# Minibinder substitutions against L-2-amino-thiazoline-4-carboxylic acid hydrolase

The target is L-2-amino-thiazoline-4-carboxylic acid hydrolase from Thermodesulfobacteriota.

Target sequence: MLARVYRVLCPQVGPEKALAVIRSAVEGAAEAAGREFAASAAEGPCLAHFATVVDRWREGNALEIEDLRVTERELSFRVTRCAYAELYRSMGLSETLAHTLSCSRDGAFVRGYHPGLRMEREGTIVEGHGSCRFRFLWVPSGD

Starting binder sequence: QDPFEALEAVLAKAYQKLQSYNFKEYMEINEYFAEPVIELFLRLLEGEDPESPLREAYKEMDEALDEYEENQ

All structures and binding effects described here are computed predictions, and none has been measured.

## Round 1: Leu18Tyr + Ser20Ala

Binder Leu18, in helix 1, grazes target Met1, and the loop residue Ser20 grazes target Arg56. The substituted binder is predicted to grip the target less tightly than the parent sequence. It has no reliable modelled placement, so neither the added ring nor the lost hydroxyl can be singled out.

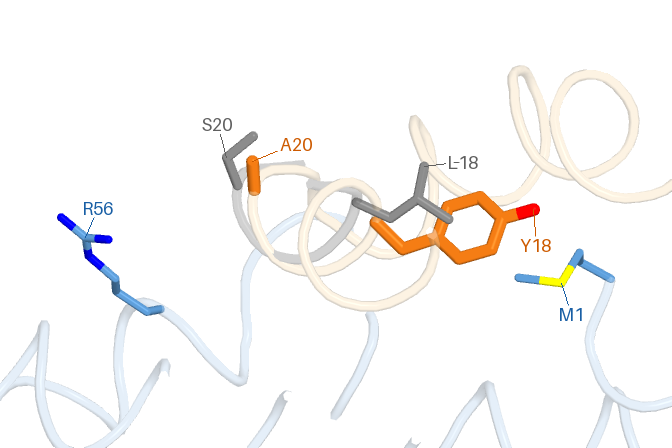
Leu18Tyr + Ser20Ala near target Met1 and Arg56, with old side chains gray, new ones orange and target residues blue. The close-ups each come from a single predicted structure, whose polar contacts are dashed; the text counts only contacts that most of the models share.

## Round 2: Glu8Tyr + Ile38Gln

Binder Glu8, in helix 1, lies against target Val21 and Ser24, while Ile38, in helix 2, rests on target Arg4, Val5 and Val8. As a pair, the substitutions appear to disfavor predicted binding strongly. The model cannot place this binder with confidence. A polar amide may suit the valine patch poorly, though the tyrosine could also contribute.

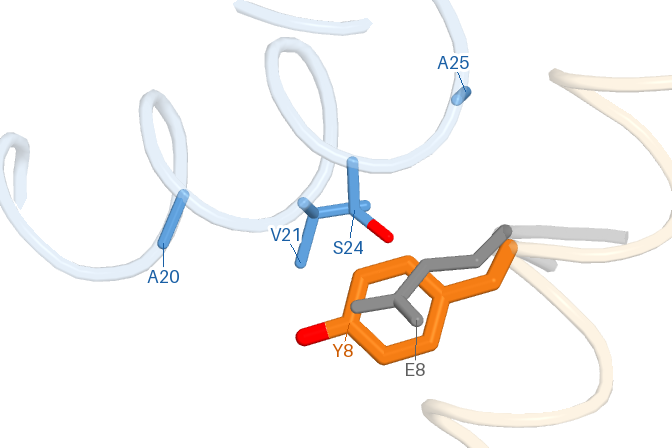
Glu8Tyr beside target Val21, Ser24 and Ala25.

## Round 3: Tyr15Leu + Leu45Gln

Binder Tyr15, in helix 1, contacts target Leu2, Ala29 and Arg105, hydrogen bonding to the arginine. Leu45, in helix 2, meets target Gln12. The predicted effect on binding is favorable, and this design becomes the parent sequence.

Leu15 gives up Arg105 but nestles among target Met1, Leu2, Val26 and Ala29, and binder Leu11 now reaches target Met1 and Leu2. Gln45 only brushes target Gln12. A compact aliphatic side chain probably lets helix 1 settle into this hydrophobic site, although the substitutions are not tested separately.

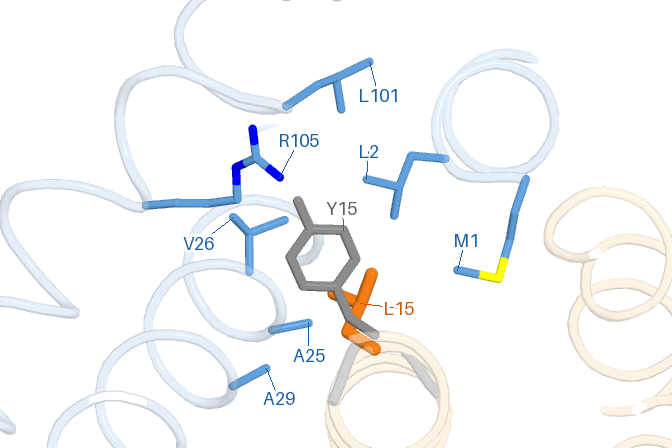
Tyr15Leu among target Met1, Leu2, Val26, Ala29 and Arg105.

## Round 4: Leu15Trp + Asn22Lys

Binder Leu15 occupies that hydrophobic site, and the loop residue Asn22 lies along target Glu59 and Gly60. This form is expected to grip far less tightly. No dependable bound arrangement emerges. Tryptophan may be too large for a site that accommodates leucine, but the lysine's share is unknown.

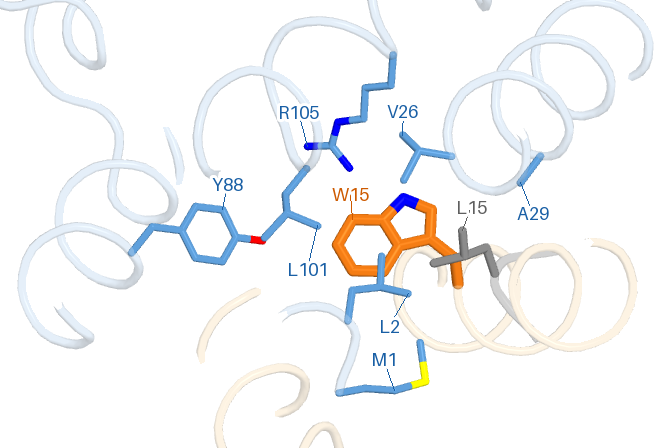
Leu15Trp with target Met1, Leu2, Val26 and Ala29.

## Round 5: Ala14Gly + Tyr26Phe

Binder Ala14, in helix 1, touches target Met1, while Tyr26, in helix 2, skims target Leu2. Together, the changes appear to disfavor binding in the model. Neither new residue keeps a consistent target contact. Glycine removes a methyl group from beside the methionine and tends to loosen helices, either of which could matter.

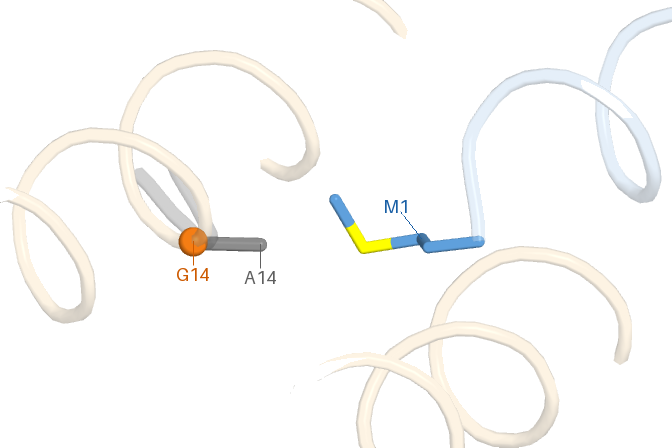
Ala14Gly next to target Met1.

## Round 6: Glu8Lys + Leu42Met

Binder Glu8 now hydrogen bonds to target Ser24 and leans on Ala25. Leu42, in helix 2, has no regular target partner. The computed verdict on binding is neutral, and the parent sequence stays. Lys8 lies across target Val21 and Ser24, and Met42 just reaches target Val8. The glutamate's charge and hydrogen bond seem dispensable here.

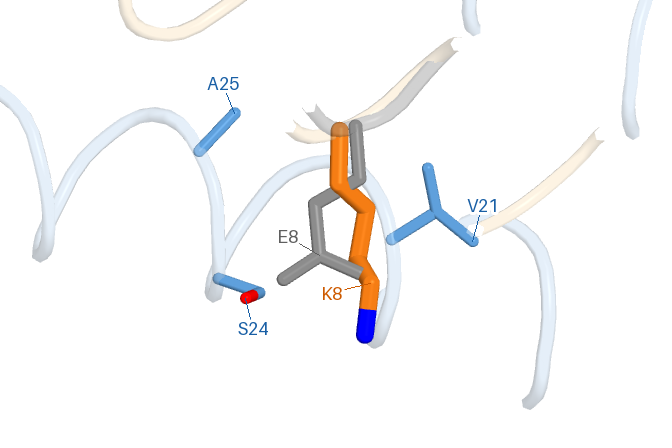
Glu8Lys by target Val21, Ser24 and Ala25.

## Round 7: Glu8Ser + Leu18Ile

Binder Glu8 covers target Ser24 and Ala25, and Leu18 makes glancing contact with target Met1. The variant is predicted to hold the target less tightly. Ser8 hydrogen bonds to the backbone of target Val21, which binder Phe4 also reaches, while Ile18 loses the methionine. Serine may be too short to cover the target helix, and isoleucine's branching may also be unhelpful.

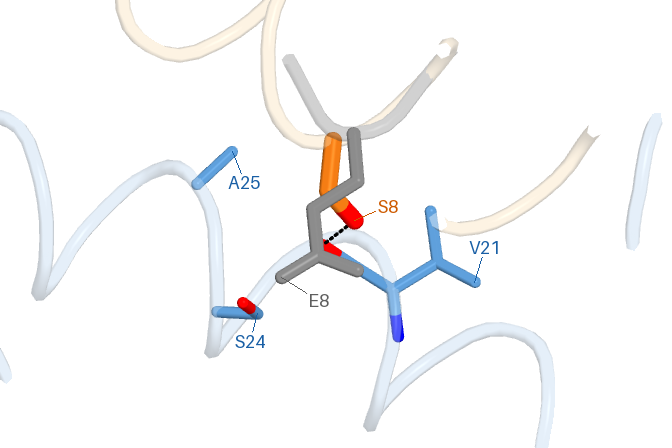
Glu8Ser facing target Val21, Ser24 and Ala25.

## Round 8: Ser20Asn + Glu35Asp

Binder Ser20 hydrogen bonds through its backbone to target Arg56, and Glu35, in helix 2, forms a salt bridge with target Arg4. The pair appears to favor predicted binding, and both substitutions join the parent sequence. Asp35 keeps the salt bridge, while Asn20 has no persistent contact at this stage. The shorter acid may restrain the ion pair better, but the contacts leave the gain unexplained.

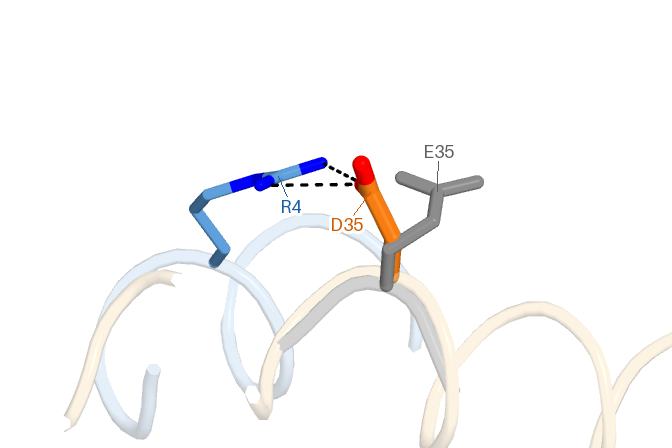
Glu35Asp opposite target Arg4.

## Round 9: Ala12Leu + Ile38Ala

Binder Ala12, in helix 1, sits against target Ala25, and Ile38 against target Arg4 and Val8. The predicted effect on binding is strongly unfavorable.

Leu12 moves over to target Gly28 and Ala29, and Ala38 retains only target Val8. Target Ala25 exchanges binder Glu8 for Leu15, and binder Val37 picks up target Val5. These shifts suggest that extra bulk displaces helix 1 while lost bulk leaves helix 2 underpacked.

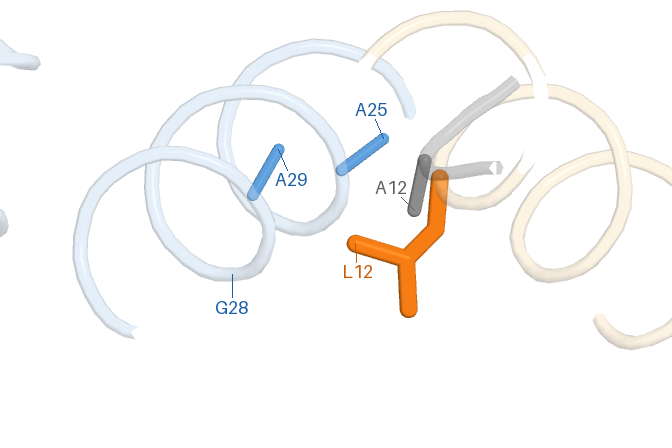
Ala12Leu against target Ala25, Gly28 and Ala29.

## Round 10: Glu8Tyr + Ala34Lys

Binder Glu8 hydrogen bonds to target Ser24, while Ala34, in helix 2, tucks against target Met1 and Arg4. This form is modelled as gripping much less tightly.

Tyr8 covers target Ser24 and Ala25 without the hydrogen bond, and Lys34 scarcely reaches target Met1. Despite new contacts elsewhere, binder Leu11 and Leu15 lose Met1, and Ala12 loses target Ala25. Lysine may crowd the methionine and repel Arg4, but Tyr8 also features in round 2's large decline.

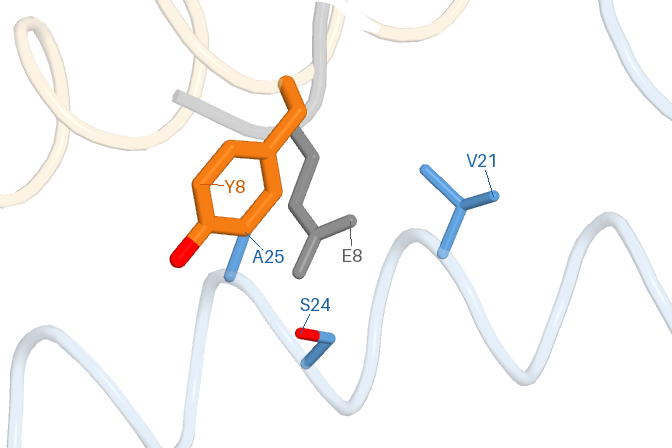
Glu8Tyr alongside target Val21, Ser24 and Ala25.

## Round 11: Ala14Ile + Asp35Glu

Binder Ala14 contacts target Met1, and Asp35 pairs with target Arg4. In combination, the changes appear to weaken predicted binding. Ile14 and Glu35 keep the same partners, so the contacts offer no explanation. The result agrees with round 8 in suggesting a preference for aspartate, though isoleucine could simply fit less well than alanine.

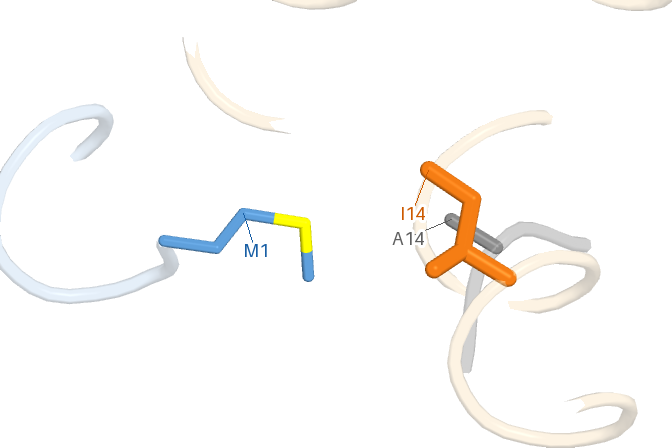
Ala14Ile beside target Met1.

## Round 12: Phe23Trp + Lys24Arg

Early in helix 2, binder Phe23 lies among target Ala62, Ala83, Tyr84 and Leu87, and Lys24 touches target Gly60. The computed effect on binding is neutral, so neither change is kept. Trp23 has the same neighbors, and Arg24 adds a hydrogen bond to the Gly60 backbone as binder Asn22 loses that glycine. The patch seems to admit a larger ring without rewarding it.

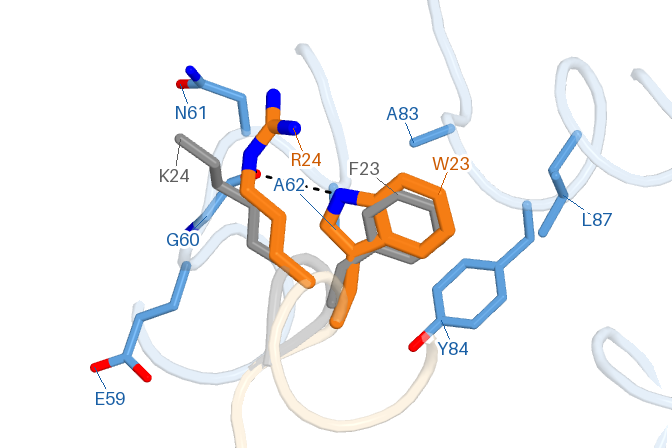
Phe23Trp + Lys24Arg with target Gly60, Ala62, Ala83, Tyr84 and Leu87.

## Round 13: Gln16Asn + Phe41Tyr

Binder Gln16, in helix 1, rests on target Ala29 and Ala32, and Phe41, in helix 2, on target Val8 and Leu9. The variant is expected to grip about as tightly as the parent sequence, which is retained. Asn16 hydrogen bonds to target Glu36, while Tyr41 contacts target Leu9 and hydrogen bonds to Gln12. The polar gains may merely offset lost nonpolar contact.

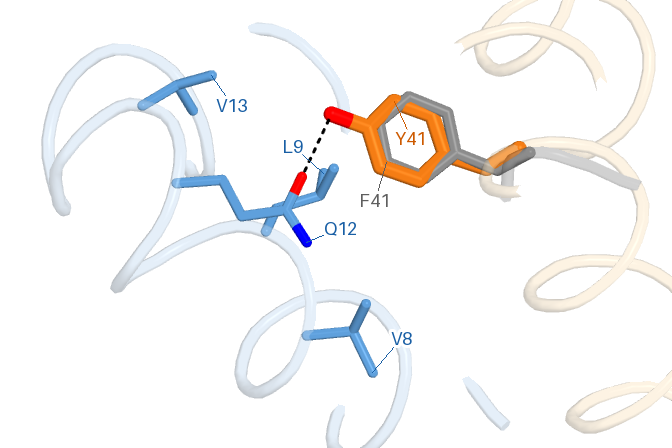
Phe41Tyr near target Val8, Leu9 and Gln12.

## Round 14: Arg55Gln + Lys59Asp

Binder Arg55 and Lys59, in helix 3, have no lasting contact with the target. This pair appears binding-neutral in the prediction and is not carried forward. The replacements also stay clear of the target, which probably explains why the large change in charge matters little.

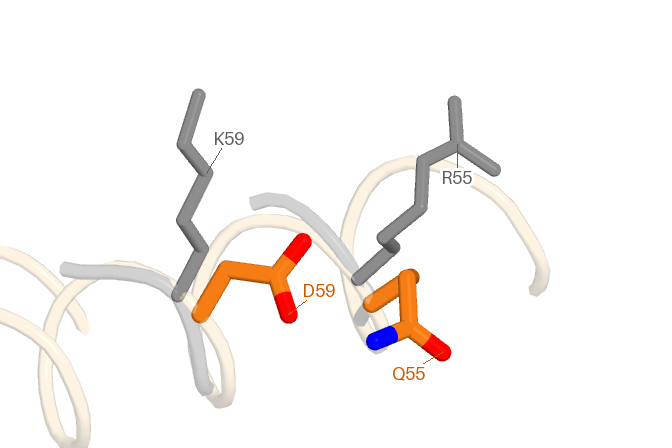
Arg55Gln + Lys59Asp, with no target residue near enough to show.

## Round 15: Asn22Leu + Ala34Asp

Binder Asn22 adjoins target Glu59 and Gly60, and Ala34 adjoins target Met1 and Arg4. The predicted verdict on binding is strongly unfavorable.

Leu22 keeps its neighbors, and Asp34 gains both a hydrogen bond to the target Met1 backbone and a salt bridge with Arg4. These bonds alone do not explain a decline. Confining a charge in alanine's space may cost more than they repay, or the binder's loop may depend on asparagine.

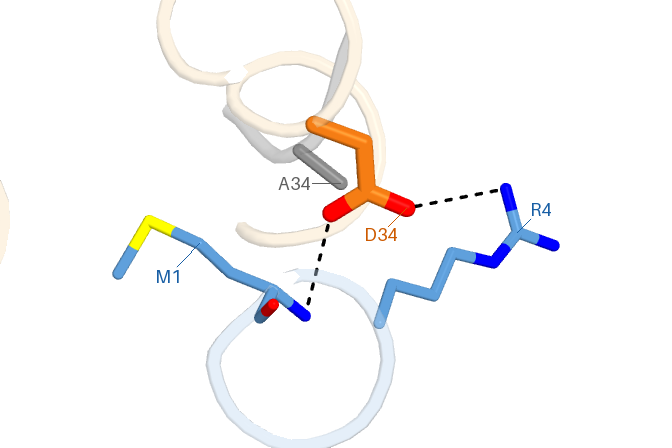
Ala34Asp with target Met1 and Arg4.

## Round 16: Phe4Tyr + Glu8Arg

In helix 1, binder Phe4 contacts target Leu9 and Val13, while Glu8 lies over target Ser24 and Ala25, hydrogen bonding to the serine. This form is predicted to grip more tightly and becomes the parent sequence.

Tyr4 preserves the ring's contacts and adds a hydrogen bond to target Gln12. Arg8 covers the same residues as glutamate without its hydrogen bond. The added hydroxyl is a plausible source of the gain, but arginine's contribution cannot be separated.

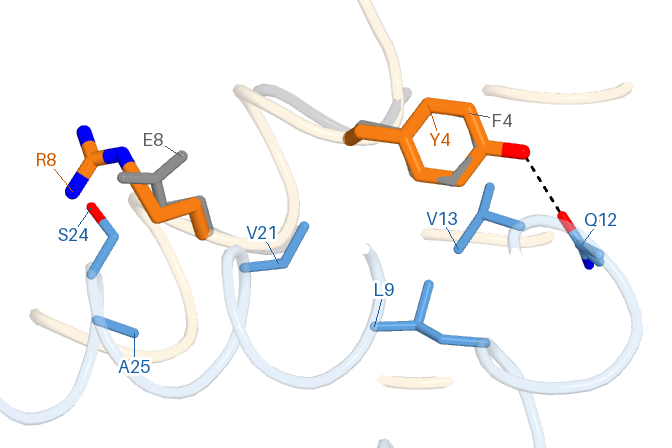
Phe4Tyr + Glu8Arg with target Leu9, Gln12, Val13, Ser24 and Ala25.

## Round 17: Asn30Ser + Arg43Lys

In helix 2, binder Asn30 hydrogen bonds to the backbone of target Met1, and Arg43 has no stable target partner. Jointly, the substitutions appear to disfavor computed binding. Ser30 only grazes Met1, and Lys43 stays uninvolved. Binder Tyr26 gains target Tyr84, while Gln16 loses target Ala32. Serine is probably too short to maintain the backbone hydrogen bond.

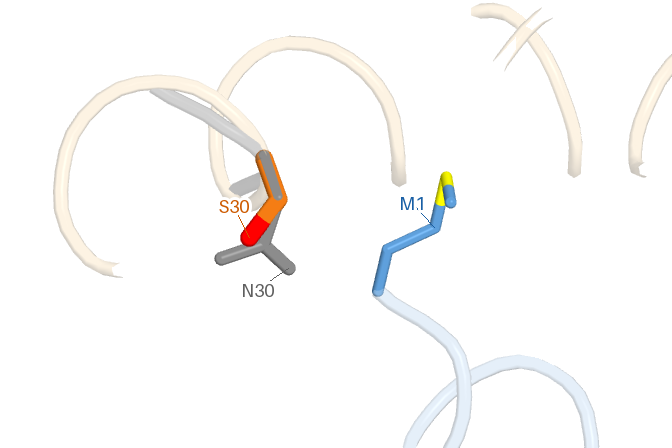
Asn30Ser near target Met1.

## Round 18: Arg8Leu + Leu15Asn

Binder Arg8 spans target Ser24 and Ala25, and Leu15 sits among target Met1, Leu2, Val26 and Ala29. The predicted effect on binding is strongly unfavorable.

Leu8 extends its contacts to target Val21, but Asn15 keeps only target Ala29. Binder Tyr4 loses target Leu9 and its hydrogen bond to Gln12, and Leu7 loses target Val5. A polar amide in the hydrophobic site likely unseats helix 1, though Leu8 may share responsibility.

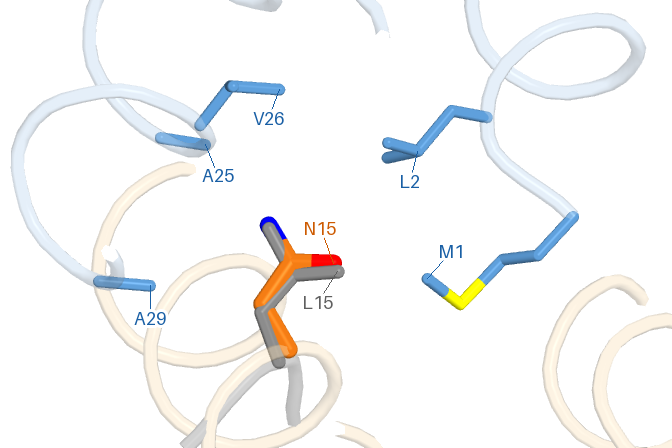
Leu15Asn amid target Met1, Leu2, Val26 and Ala29.

## The resulting design

The best design overall comes from round 16 and carries Phe4Tyr + Glu8Arg + Tyr15Leu + Ser20Asn + Glu35Asp + Leu45Gln. It is predicted to bind far better than the starting binder, with a confidently modelled interface.

Final binder sequence: QDPYEALRAVLAKALQKLQNYNFKEYMEINEYFADPVIELFLRLQEGEDPESPLREAYKEMDEALDEYEENQ

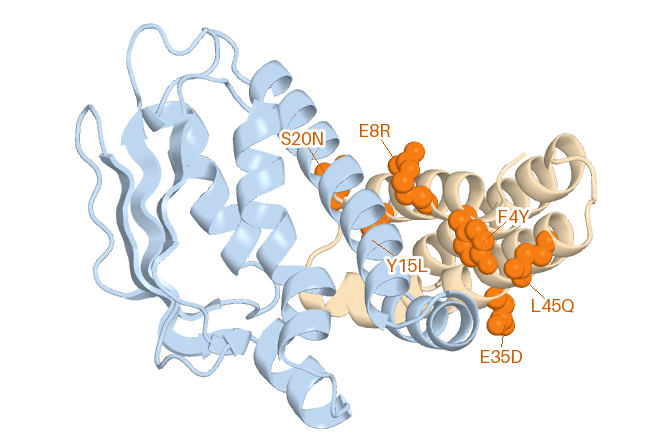
The final complex, with the target pale blue, the binder pale orange and substituted side chains as orange spheres.

## What the target wants from a binder

The predictions favor close nonpolar packing from binder helices 1 and 2, although paired substitutions make each positional preference an inference. Binder Leu7, Leu11 and Leu15 cover the target surface formed by Met1, Leu2, Val5, Leu9, Ala25, Val26 and Ala29. Position 15 seems to need a medium-sized aliphatic side chain. Ile38 and Phe41 supply hydrophobic bulk at target Val8, and an aromatic residue at position 23 suits the patch around target Tyr84. Alanine is favored at binder positions 12, 14 and 34, which lie close against target Ala25 or Met1.

Polar groups complete the modelled interface. Binder Asn30 bonds to the target Met1 backbone, Asp35 pairs with target Arg4, and Tyr4 and Gln45 bond to target Gln12. Binder Gln19 and Asn20 bond to target Glu36 and Arg56, respectively. Position 8 appears to prefer a long, flexible, charged side chain of either sign.

The predictions argue against tryptophan or asparagine at binder position 15, a small or polar residue at 38, bulk at 12, charge at 34, and shortening Asn30. Replacing Leu18 or Asn22, or putting tyrosine at position 8, also accompanies predicted losses. An added hydrogen bond or salt bridge seems worthwhile only when the surrounding packing survives.